# Engineering a nanobody against SlyD

SlyD from Segatella is an FKBP-type peptidyl-prolyl cis-trans isomerase. The site considered here spanned strands, loops and a helical segment, mixing aromatic and aliphatic side chains with charged ones.

Target sequence: MNEKKNKFFAISYTLYDTTNGKQELVEKTTEDKNFNFITGMGIALEAFEKQVLDLNTGDKFEFTLSPTEAYGERDENYVLELEKEIFSRDGKFDDENVKVDAVLPLRSGDGKIFYGRVLNITDEKVKIDMNHPLAGKQLSFKGEVVETHEATVEEMAKWASMMSGEGGCSGCGGNCDGNCGDGGCNCGDGSCDCGK

Starting nanobody (VHH) sequence: QVQLQESGGGLVQAGGSLRLSCAASGTLSRLNIMGWYRQAPGKERELVAGIANNGIIDYADSVKGRFTISRDNAKNTVYLQMNSLKPEDTAVYYCAVHDYNYLSSSNTLQYWGQGTQVTVSS

Folding the sequences together gives this model.
Amino acid sequence: MNEKKNKFFAISYTLYDTTNGKQELVEKTTEDKNFNFITGMGIALEAFEKQVLDLNTGDKFEFTLSPTEAYGERDENYVLELEKEIFSRDGKFDDENVKVDAVLPLRSGDGKIFYGRVLNITDEKVKIDMNHPLAGKQLSFKGEVVETHEATVEEMAKWASMMSGEGGCSGCGGNCDGNCGDGGCNCGDGSCDCGK
Amino acid sequence: QVQLQESGGGLVQAGGSLRLSCAASGTLSRLNIMGWYRQAPGKERELVAGIANNGIIDYADSVKGRFTISRDNAKNTVYLQMNSLKPEDTAVYYCAVHDYNYLSSSNTLQYWGQGTQVTVSS
């Protein structure tokens, strides 16, 4: 059982790549949009969660993560060479979208979506880098905790539902006849609204 | 973060058509995929179609030629035109967004709508 408390965070930050000894901007939150997450739900980088966990609303932070602490080193096994036919329709290669440096969505056999960057295109193959884009990089985070509070059970359930889309059977509103309390909502005909 | 609202589901006769819409509120990154998944009773949720904001499209084999996905990037809205519907297309259809994100433990944050029922009668 994970004993860590789940806390909501709204974070304003600037992220730099400092691998080369200079601060190269990677990403920055905007004035009207924070990065929001609940700890312990696999949303944010675990090392980032650890750095902010004990901070309070209004606290500022600045810390640096080594590649090992962040997204790890690049791994050549995550560089794939795929047949051009995968990116073709009716035998015609999609040269409009599939270009060097393009970031492309790829679907695995189990339906999960991954992003990869095109490194090279030959007559027969497309070389795709599936590494995390920040793999191998030293990362410096500077920012502020805009808001934090202990997440309620209701907040966690809402986030889980939004992030997974399954939400358990809560909201089998065809009501599984008001018997949804039985732990097994049956929304067999789909006229059931499982939003709750 | 991103909230998704589906519309367009309902009851339709076999051979008929429906058009689903899903609007995303909130800000998406410059790299994202909007799409549709479905789940029939007793079955696993499966991809139906996805469309990236750069126009790359992916269809499940079972719907190729019958379903057409499109999106309006200005409105952050994805559409699924479903033609030649069959009883086996009956399912709850979920809108989903896979948003590219550097801070996530993977490079993607995934958001789901609440689903809309599509029922195709014989």

All structures and binding outcomes were computed, not measured. Numbering is sequential along each chain, with no antibody scheme applied, and every mutation was made in the binder.

## 1. L103R

In our computational screen, L103R in CDR3 was predicted to weaken binding relative to the starting design. Neither molecule docked reliably, so contacts could not explain the cost of exchanging a hydrophobic side chain for a charged one.

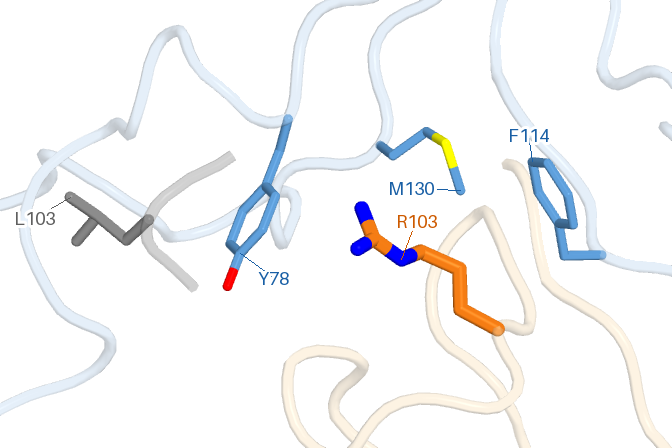
L103R near target Y78, F114 and M130 (blue), with the old side chain gray, the new one orange and the old binder laid onto the new pose. These views use one predicted model apiece and draw its polar contacts as dashes; some don't hold up in repeat predictions, and the text doesn't count them.

## 2. L103I/Y111R

The predicted effect of L103I/Y111R on binding was detrimental. These CDR3 mutations moved a side-chain branch and replaced a ring with a charge, but docking remained too uncertain to interpret either.

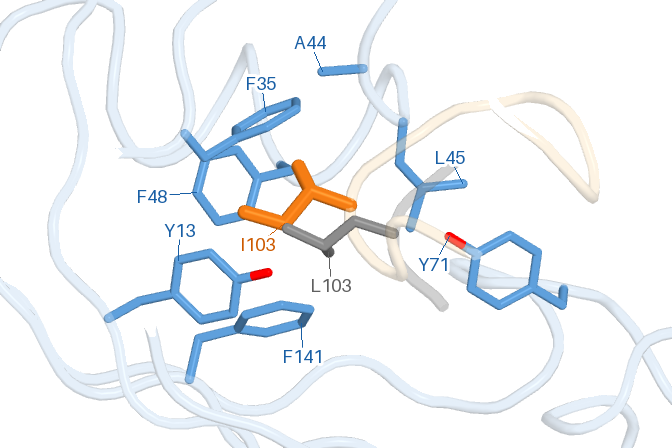
L103I among target Y13, F35, Y71 and F141.

## 3. H98D/S105P

The CDR3 mutant H98D/S105P was predicted to associate more readily than the starting design and became the current lead. A defined pose emerged: binder D98 lay against target I113 and made a backbone hydrogen bond to Y115, while binder P105 rested on target A44. Proline may have stiffened the loop usefully, although neither mutation was tested alone.

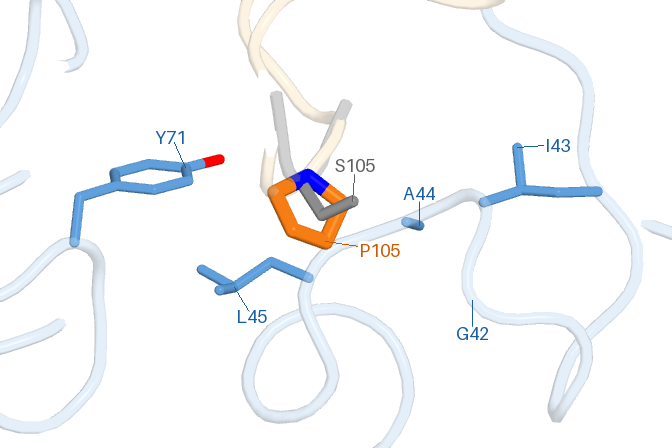
S105P beside target I43, A44 and L45.

## 4. Y102P/N107Y

Y102P/N107Y made the nanobody bind worse in the model. Binder Y102 had contacted target V26, E27, P133 and L134; proline reached L15 and E27 and kept the backbone hydrogen bond to Y71. Binder Y107, like asparagine, met target H132 and P133. Lost hydrophobic coverage may have mattered, but the pose also shifted, rearranging contacts elsewhere.

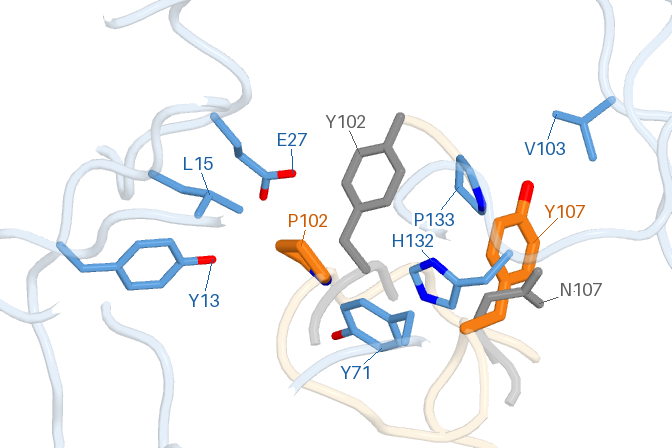
Y102P/N107Y with target L15, E27, Y71, H132 and P133.

## 5. S104V/N107I

Between S104V/N107I and the current lead, the predicted advantage went to the lead. Binder S104 had made a backbone hydrogen bond to target H132, and binder N107 had rested against H132 and P133. With both polar side chains made hydrophobic, no reliable pose remained.

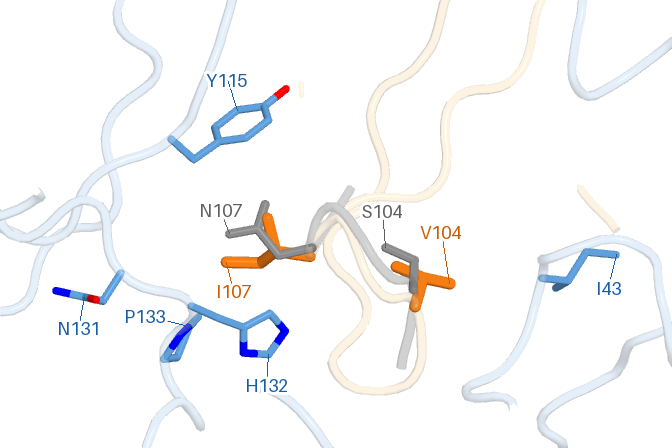
S104V/N107I near target I43, H132 and P133.

## 6. Y100D

Y100D was predicted to weaken binding greatly. The CDR3 tyrosine had packed against target Y115, whereas the mutant had no dependable placement. A short, charged side chain probably could not replace that aromatic surface.

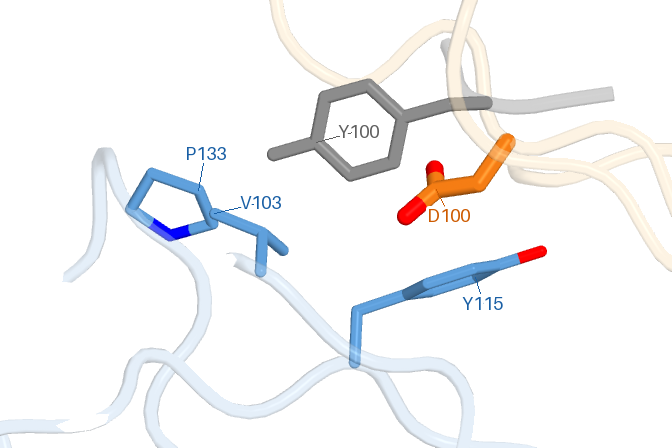
Y100D near target V103, Y115 and P133.

## 7. L31Y/Y102N

The computed effect of L31Y/Y102N was unfavorable. In CDR1, Y31 kept leucine's contact with target V103 and added Y115, but binder N102 held none of tyrosine's contacts. The pose shifted, and binder R45, A52 and L109 lost interactions. These losses plausibly outweighed the gain.

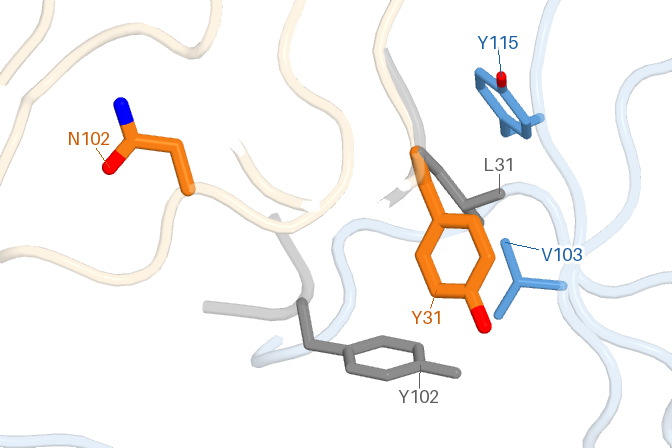
L31Y/Y102N with target V103 and Y115, the old binder laid onto the new pose.

## 8. D98I

The D98I mutant was expected to associate about as readily as the current lead, which was retained. Isoleucine still contacted target I113, although the backbone hydrogen bonds from binder positions 98 and 33 to target Y115 disappeared, as did packing of binder A52 on target P105. The negative charge therefore appeared dispensable.

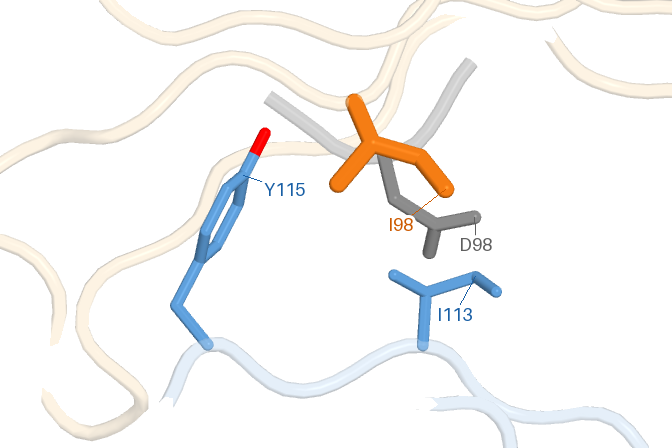
D98I beside target I113 and Y115.

## 9. N54L/S104V

N54L/S104V made predicted binding much worse. Binder N54, in CDR2, and S104 had formed backbone hydrogen bonds to target N97 and H132, respectively; the mutant did not dock convincingly. Valine, shared with mutant 5, may have distorted CDR3, but its effect was never isolated.

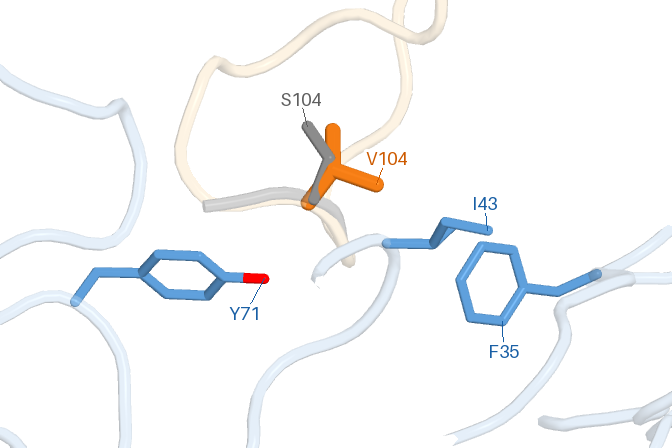
S104V near target F35, I43 and Y71.

## 10. L31F/D58P

Against L31F/D58P, the current lead held the predicted advantage. Binder F31 reached target Y115 as well as V103, but proline in CDR2 abolished the salt bridge from D58 to target R107 and scarcely reached that arginine. Losing the charge pair may have outweighed new contacts from binder N32, N54 and I57.

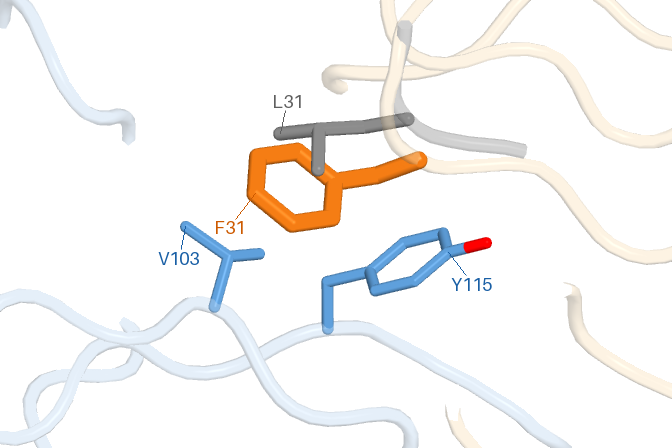
L31F beside target V103 and Y115.

## 11. Y100T/N107V

In the screen, Y100T/N107V was predicted to weaken binding sharply. Binder Y100 had covered target Y115, and binder N107 had met target H132 and P133; the mutant's placement was uncertain. As with Y100D, removing the ring was a likely cause, though valine may have contributed.

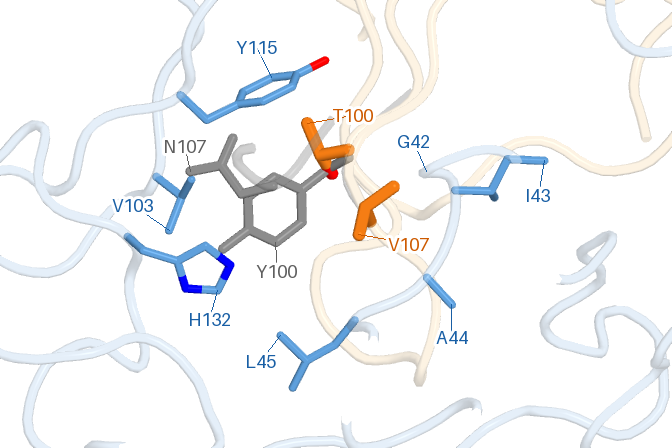
Y100T/N107V laid onto the earlier pose, near target I43, Y115 and H132.

## 12. L109F

The modelled effect of L109F on binding was detrimental. This CDR3 leucine had nestled against target I43 and M163, and phenylalanine left no trustworthy pose. Since both side chains are hydrophobic, size or shape was probably responsible.

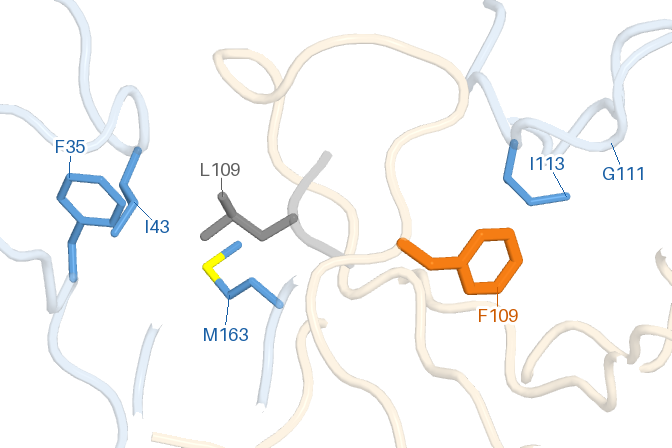
L109F laid onto the earlier pose, near target F35, I43 and M163.

## 13. N101G/P105H

The N101G/P105H mutant was predicted to associate less readily than the current lead. Binder N101 had only grazed target F35, while binder P105 had sat on target A44. Adding glycine and removing proline could both have loosened CDR3, consistent with the loss of a defined pose.

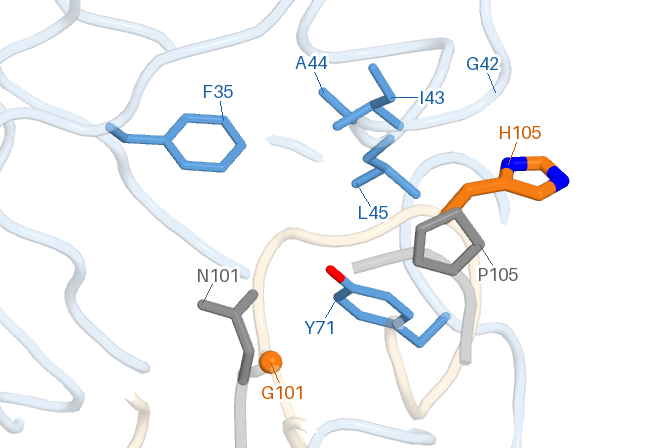
N101G/P105H near target F35, A44 and L45.

## 14. Y102L/S106L

Y102L/S106L made the nanobody bind better in the model, and both mutations were carried forward. Binder L102 kept contact with target E27, P133 and L134, released V26, and made its backbone hydrogen bond to H132 instead of Y71. Binder L106, like serine, merely brushed H132, while binder I33 and A52 lost some packing. Leucine at 102 preserved hydrophobic contacts that proline and asparagine had lost, but the gain could not be assigned to it alone.

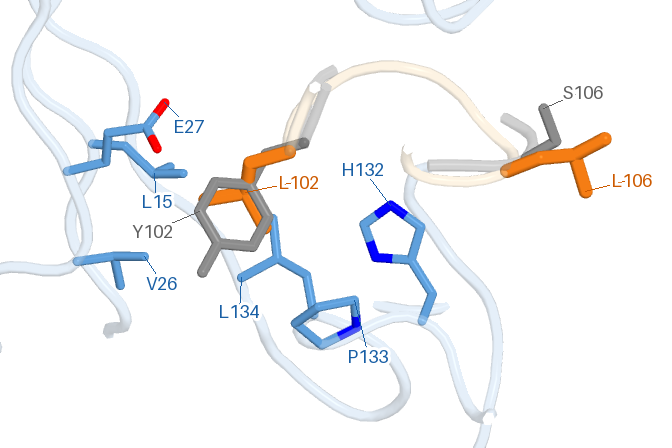
Y102L/S106L with target E27, H132, P133 and L134.

## 15. I33V

Between I33V and the current lead, a large predicted advantage went to the mutant, which became the new lead. In CDR1, I33 had contacted target I113. Valine kept that contact, added target P105 and made a backbone hydrogen bond to target Y115. The shorter side chain may have let the loop settle closer to these strands.

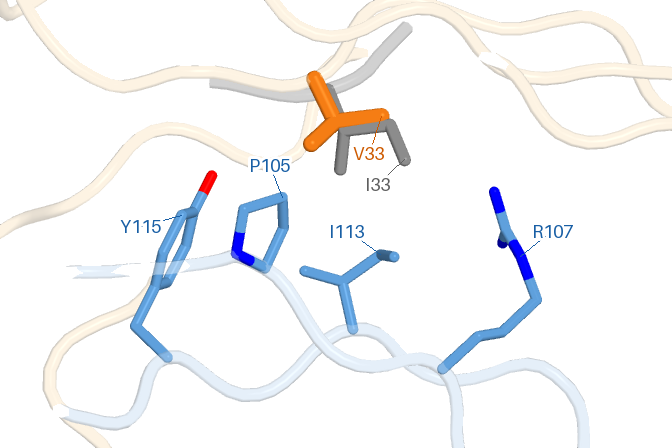
I33V among target P105, R107, I113 and Y115.

## 16. N54L/S104D

N54L/S104D was predicted to weaken binding severely. Binder N54 had by then only skimmed target N97, whereas binder S104 still made its backbone hydrogen bond to target H132. The mutant had no reliable pose. Burying a charge may have been costly, but N54L, shared with mutant 9, could also have been responsible.

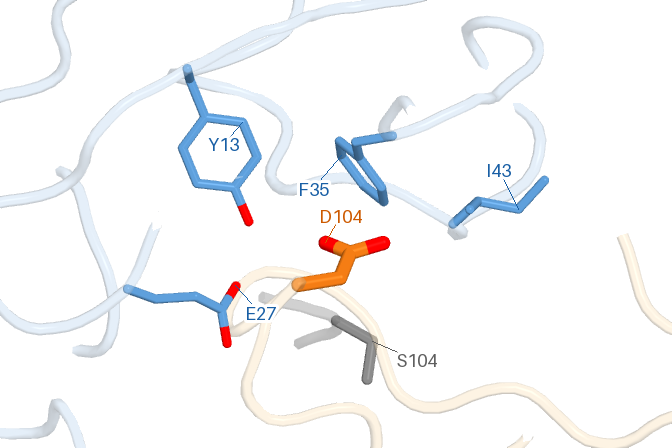
S104D laid onto the earlier pose, near target Y13, E27, F35 and I43.

## The final design and the target's preferences

The best design was mutant 15, carrying I33V/H98D/Y102L/S105P/S106L. It was predicted to bind far better than the starting design, through a confidently modelled interface.

Final sequence: QVQLQESGGGLVQAGGSLRLSCAASGTLSRLNVMGWYRQAPGKERELVAGIANNGIIDYADSVKGRFTISRDNAKNTVYLQMNSLKPEDTAVYYCAVDDYNLLSPLNTLQYWGQGTQVTVSS

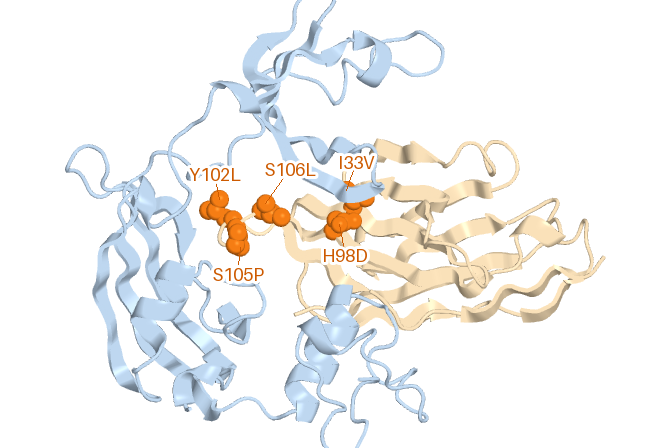
The final complex, with the target pale blue, the binder pale orange and side chains differing from the start as orange spheres.

The predictions favored a CDR3 with well-fitted hydrophobic side chains. Binder L103 met the aromatic cluster of target Y13, F35 and F141, while binder L102 covered target P133 and L134. Binder P105 rested on target A44 and L45, binder Y100 on target Y115, and binder L109 on target I43 and M163.

Around this core, they favored compact valine at binder position 33, aspartate at 58 opposite target R107, and small polar residues at 104 and 107 beside target H132. Binder position 98 accepted aspartate or isoleucine. Framework R45 and W112 also contacted target G165, but were never varied.

Single mutations argued against arginine at binder position 103, aspartate at 100 and phenylalanine at 109. Paired mutations suggested, less certainly, avoiding proline at 58, proline or asparagine at 102, and replacement of binder N54, S104, P105 or N107.